# Designing a nanobody against RNA 2',3'-cyclic phosphodiesterase

The target is RNA 2',3'-cyclic phosphodiesterase from Rhodobacterales: MRAFVAIDLPDPVISALEALQEAMPLGKPVDPDQMHLTLAFLGEQPDDLIEAAHHALGGIRFPAFELRLSGLGTFGNREPTVLWAGIRDATQVKALHDRILPALHGAGLPLERRRFRPHVTLARFDRSGPPEHERLARFLSRWEGFPSPPFMVTDFGLWRSTLRPKGAIHDELARYQLEGS

The starting nanobody, numbered sequentially along its chain, is: QVQLQESGGGLVQAGDSLRLSCAASGRTADIAFMGWFRQAPGKEREFVAGIWWDVGDEHYADFVKGRFTISRDNVKNTVYLQMNSLKPEDTAVYYCAAFVLVGRSRRRPAHIYWGQGTQVTVSS

All structures and binding outcomes here are computed, and none has been tested in the laboratory.

1. What happens when the nanobody's CDR3 loop takes two replacements, proline 109 to glycine and histidine 111 to arginine? The proline rests against the target's Glu18, and the histidine hydrogen-bonds to its Glu22. The modelled interaction gets much weaker, so the starting design remains the parent sequence. No reliable bound arrangement emerges, and neither replacement can be singled out.

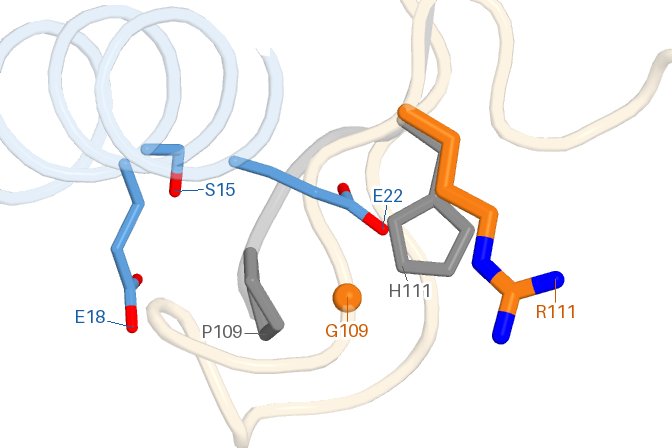
Proline 109 to glycine and histidine 111 to arginine, overlaid on the parent's pose near Ser15, Glu18 and Glu22, with old side chains gray, new ones orange and target residues blue. In every panel, a dashed line is a polar contact in that particular model; the text goes by what most predictions agree on, which may be fewer bonds.

2. How does CDR3 respond to arginine 107 to lysine with isoleucine 112 to methionine? Arg107 forms salt bridges with the target's Glu18 and Asp33, while Ile112 lies against its Ala19 and Trp143. The pair is predicted to be very harmful and is dropped. The complex becomes uncertain, perhaps because lysine cannot bridge both acids or methionine fits less snugly.

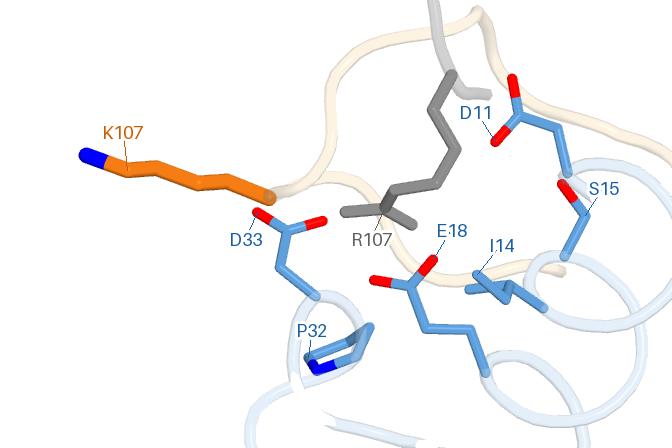
Arginine 107 to lysine, overlaid on the parent's pose near the target's Asp11, Glu18 and Asp33.

3. What about aspartate 57 to asparagine in CDR2, with leucine 101 to isoleucine in CDR3? Asp57 pairs with the target's Arg68 and touches its Pro150; Leu101 only grazes its Ser15. This variant is a far poorer predicted binder and is set aside. It has no dependable placement, and although asparagine lacks the charge for a salt bridge, that need not be the cause.

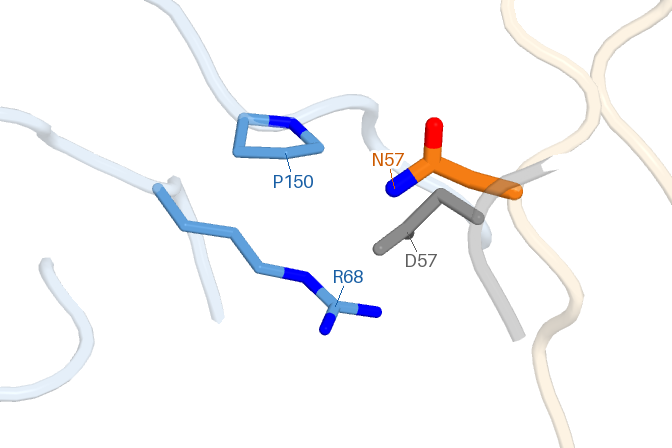
Aspartate 57 to asparagine beside the target's Arg68 and Pro150.

4. Does CDR3 benefit from arginine 108 to lysine and alanine 110 to glutamate? Arg108's backbone hydrogen-bonds to the target's Ser15, and Ala110 brushes its Ser15, Ala19 and Glu22. The step is predicted to weaken binding greatly, so the parent stays. The binding geometry is unresolved, but the new glutamate would plausibly be repelled by the target's Glu18 and Glu22.

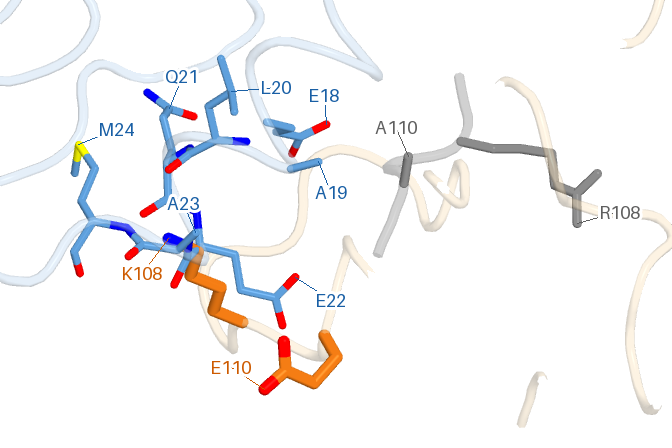
Arginine 108 to lysine and alanine 110 to glutamate, overlaid on the parent's pose near the target's Glu18, Ala19 and Glu22.

5. What follows from phenylalanine 33 to leucine in CDR1 and phenylalanine 99 to tyrosine in CDR3? Both rings touch the target's Phe146, and Phe99 also reaches its Ala16, Ala19 and Trp143. The modelled interaction weakens sharply, and both replacements are discarded. With no trustworthy complex to inspect, one possibility is that tyrosine's hydroxyl sits badly in this nonpolar patch.

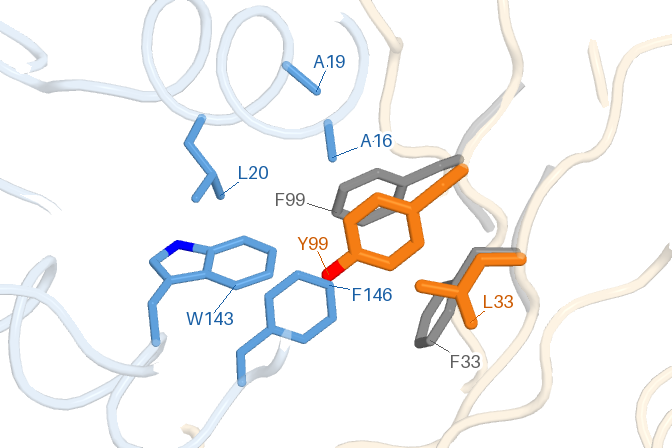
Phenylalanine 33 to leucine and phenylalanine 99 to tyrosine, overlaid on the parent's pose near the target's Ala19, Trp143 and Phe146.

6. How do aspartate 57 to asparagine and arginine 107 to lysine fare together? The old residues make salt bridges to the target, Asp57 with Arg68 and Arg107 with Glu18 and Asp33. The result is a much poorer predicted binder, leaving the parent unchanged. Its placement is unclear, and disturbing both charged contacts at once may be responsible.

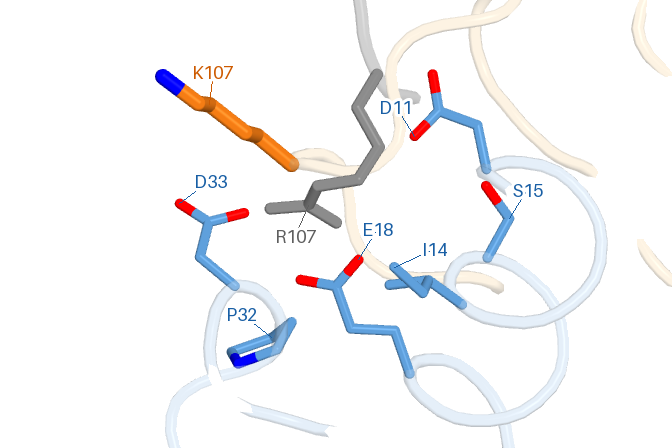
Arginine 107 to lysine, overlaid on the parent's pose among the target's Ile14, Glu18 and Asp33.

7. What if CDR3 takes phenylalanine 99 to valine and alanine 110 to valine? Phe99 covers the target's Ala16, Ala19, Trp143 and Phe146, whereas Ala110 hardly meets the target. The pair is predicted to strengthen binding and enters the parent sequence. Val99 still touches the target's Ala19 and Phe146, and Val110 settles against its Ser15, Glu18 and Ala19. The binder's Phe33 and Trp52 gain packing on the target's Pro147, though Arg108 and Pro109 lose their holds on the helix. Redistributing nonpolar bulk may seat the loop better.

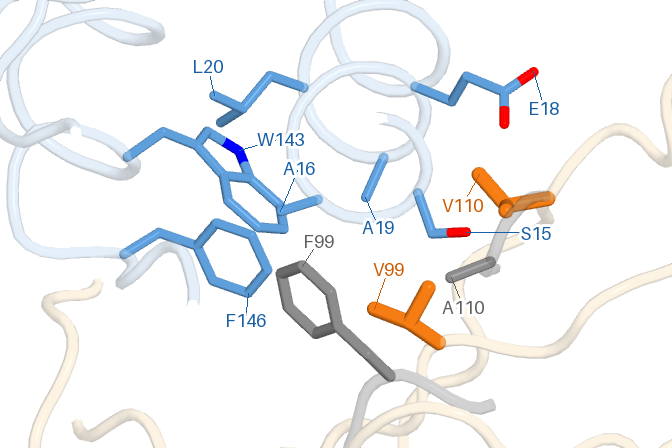
Phenylalanine 99 to valine and alanine 110 to valine near the target's Ser15, Glu18, Ala19 and Phe146.

8. How does this parent take aspartate 57 to asparagine with isoleucine 112 to alanine? Asp57 pairs with the target's Arg68, and Ile112 covers its Ala19 and Trp143. Predicted binding weakens greatly, and neither is kept. No convincing complex forms; alanine may leave a hydrophobic gap, though asparagine has accompanied a large loss every time it has appeared.

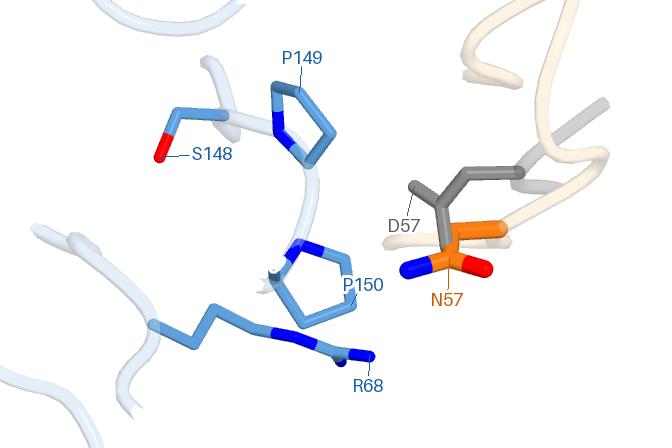
Aspartate 57 to asparagine near the target's Arg68, Pro149 and Pro150.

9. What comes of leucine 101 to arginine and arginine 108 to serine in CDR3? The old side chains only skim the target, Leu101 at Ser15 and Arg108 at Glu18. The modelled interaction gets stronger, and this variant becomes the parent. Arg101 hydrogen-bonds to the target's Ser15 and pairs with its Glu18, while Ser108 stays marginal. The binder's Arg106 gains a salt bridge to the target's Asp11, although His111 loses its hydrogen bond. Positive charge now seems better placed along this acidic surface.

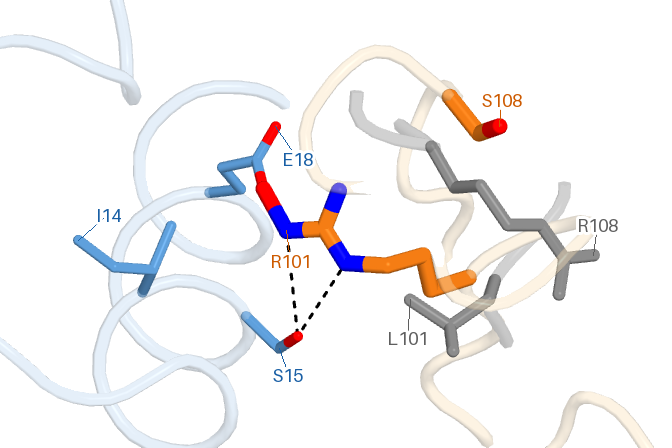
Leucine 101 to arginine and arginine 108 to serine near the target's Ile14, Ser15 and Glu18.

10. Do arginine 101 to lysine and arginine 106 to lysine make a difference? Arg101 engages the target's Ser15 and Glu18, and Arg106 its Asp11. The pair is predicted to be harmless but offers no clear gain, so the arginines stay. Both salt bridges survive, Lys101 loses the hydrogen bond, and Lys106 also touches the target's Asp33. Charge probably matters more here than exact shape.

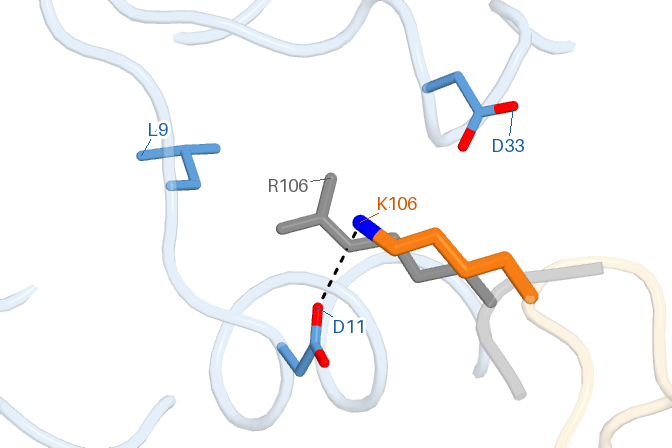
Arginine 106 to lysine near the target's Leu9, Asp11 and Asp33.

11. What is the effect of phenylalanine 33 to tyrosine with isoleucine 112 to glycine? Phe33 lies on the target's Phe146 and Pro147, and Ile112 now spans its Ala19, Glu22, Ala23 and Trp143. This is a far poorer predicted binder and is not retained. Its position on the target is uncertain, plausibly because glycine empties a hydrophobic contact or tyrosine adds an unwelcome hydroxyl.

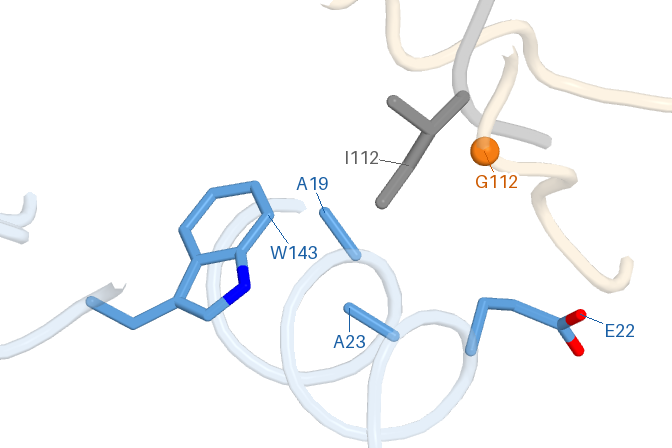
Isoleucine 112 to glycine near the target's Ala19, Glu22, Ala23 and Trp143.

12. How does CDR3 handle valine 110 to isoleucine and isoleucine 112 to proline? Both old residues touch the target's Ala19, with Val110 also on its Glu18 and Ile112 on its Trp143. The step is predicted to be very harmful, and the parent stands. No reliable complex results; proline could distort the backbone, or the larger isoleucine could crowd the helix.

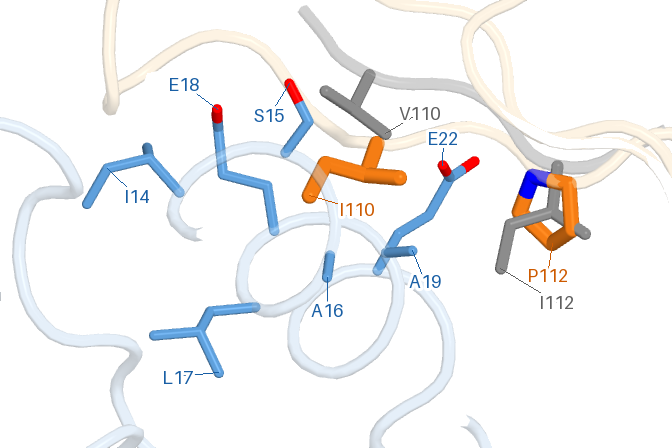
Valine 110 to isoleucine and isoleucine 112 to proline, overlaid on the parent's pose near the target's Glu18, Ala19 and Glu22.

13. What do arginine 106 to glutamine and valine 110 to threonine do? Arg106 pairs with the target's Asp11, and Val110 rests on its Glu18 and Ala19. The modelled interaction gets far weaker, so both are dropped. Gln106 hydrogen-bonds to Asp11, while Thr110 keeps the packing and hydrogen-bonds to Glu18. These bonds apparently cannot repay the lost charge, the lost nonpolar surface, or both.

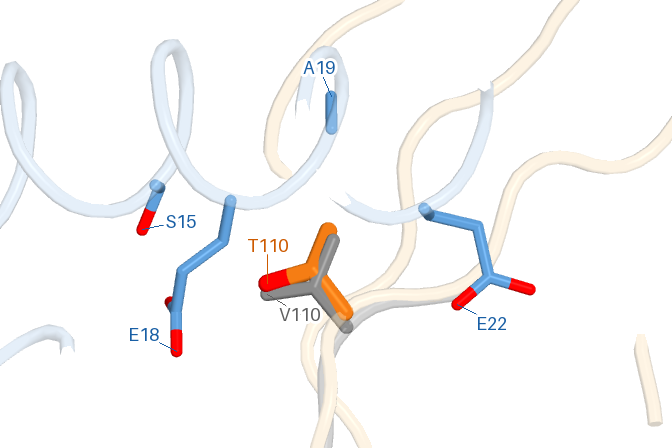
Valine 110 to threonine near the target's Ser15, Glu18, Ala19 and Glu22.

14. What about histidine 59 to valine in CDR2 with isoleucine 112 to tryptophan? His59 hydrogen-bonds to the target's Arg68 and touches its Pro147; Ile112 sits between its Ala19, Ala23 and Trp143. The pair is predicted to weaken binding severely and is left behind. Val59 loses the hydrogen bond, while Trp112 bonds to the backbone of the target's Ala19 and reaches its Phe146. Salt bridges form elsewhere, but the binder's Phe33, Val99 and Val110 lose packing, suggesting that the large ring displaces its neighbours.

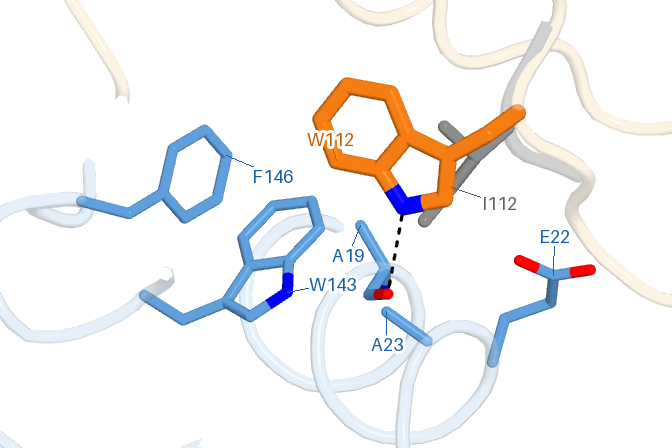
Isoleucine 112 to tryptophan near the target's Ala19, Trp143 and Phe146.

15. Where do phenylalanine 33 to methionine and arginine 101 to tyrosine lead? Phe33 contacts the target's Phe146 and Pro147, and Arg101 its Ser15 and Glu18. The variant is a much poorer predicted binder, and the parent is kept. The complex is ill defined, perhaps because the aromatic ring at 33 and the charge at 101 vanish together.

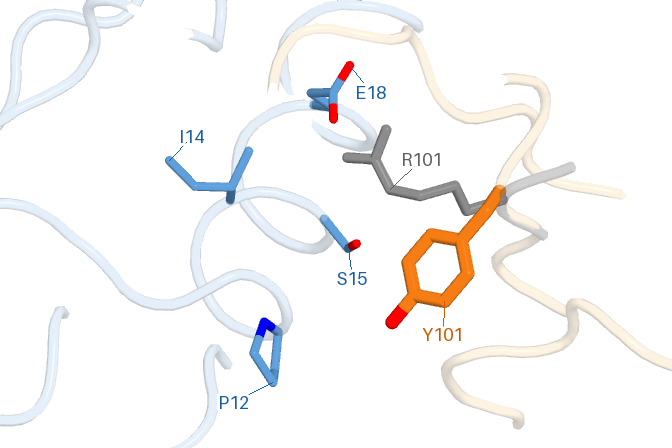
Arginine 101 to tyrosine, overlaid on the parent's pose near the target's Pro12, Ser15 and Glu18.

16. What happens with aspartate 57 to serine and proline 109 to glycine? Asp57 contacts the target's Arg68 and Pro150, while Pro109 no longer has a steady partner. The pair is predicted to be helpful and is carried forward. Ser57 only grazes the target's Pro149 and Pro150, and Gly109's backbone hydrogen-bonds to its Glu18. The binder's Arg107 gains contacts with the target's Asp11, Ile14 and Leu9 backbone, though Arg101 loses its salt bridge and Val99 some packing. Glycine may let CDR3 resettle; its different showing in step 1 could reflect the accompanying replacement or the earlier parent. The salt bridge at 57 appears dispensable, leaving the asparagine results unexplained.

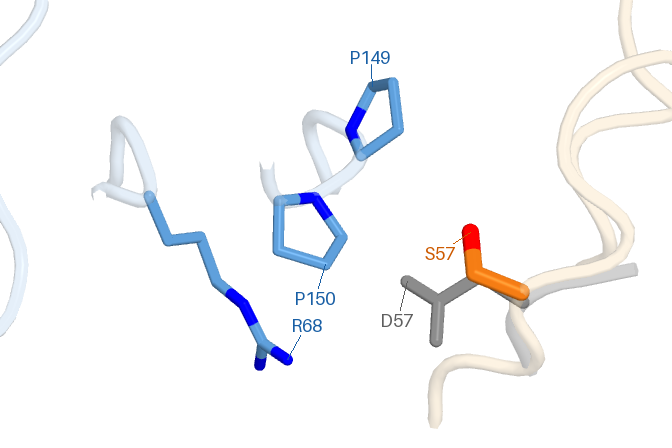
Aspartate 57 to serine near the target's Arg68, Pro149 and Pro150.

The best design combines steps 7, 9 and 16 and is a far better predicted binder than the start: QVQLQESGGGLVQAGDSLRLSCAASGRTADIAFMGWFRQAPGKEREFVAGIWWDVGSEHYADFVKGRFTISRDNVKNTVYLQMNSLKPEDTAVYYCAAVVRVGRSRRSGVHIYWGQGTQVTVSS

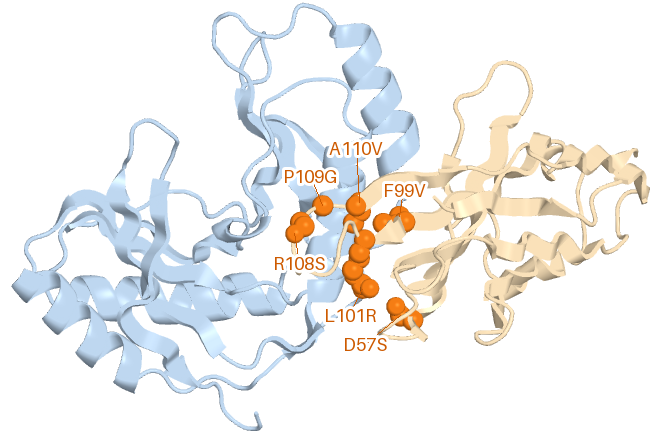
The final complex, with the target pale blue, the binder pale orange and side chains that differ from the start as orange spheres.

The predictions favor a nonpolar cover for the target's Ala19, Trp143, Phe146 and Pro147. The binder supplies it through Phe33, Trp52, Val99, Val110 and Ile112, backed by framework Phe37, Phe47 and Trp114. Every variant altering position 33 or 112 fares far worse, though each carries a second replacement.

Around the target's Asp11, Ser15, Glu18 and Asp33, the predictions favor positive side chains at binder positions 101, 106 and 107. Lysine appears acceptable at the first two, while arginine is the safer choice at 107. Small residues fit at 57, 108 and 109. The models argue against asparagine at 57, polar or acidic side chains at 110, and trading a charged or hydrophobic contact merely to gain a hydrogen bond.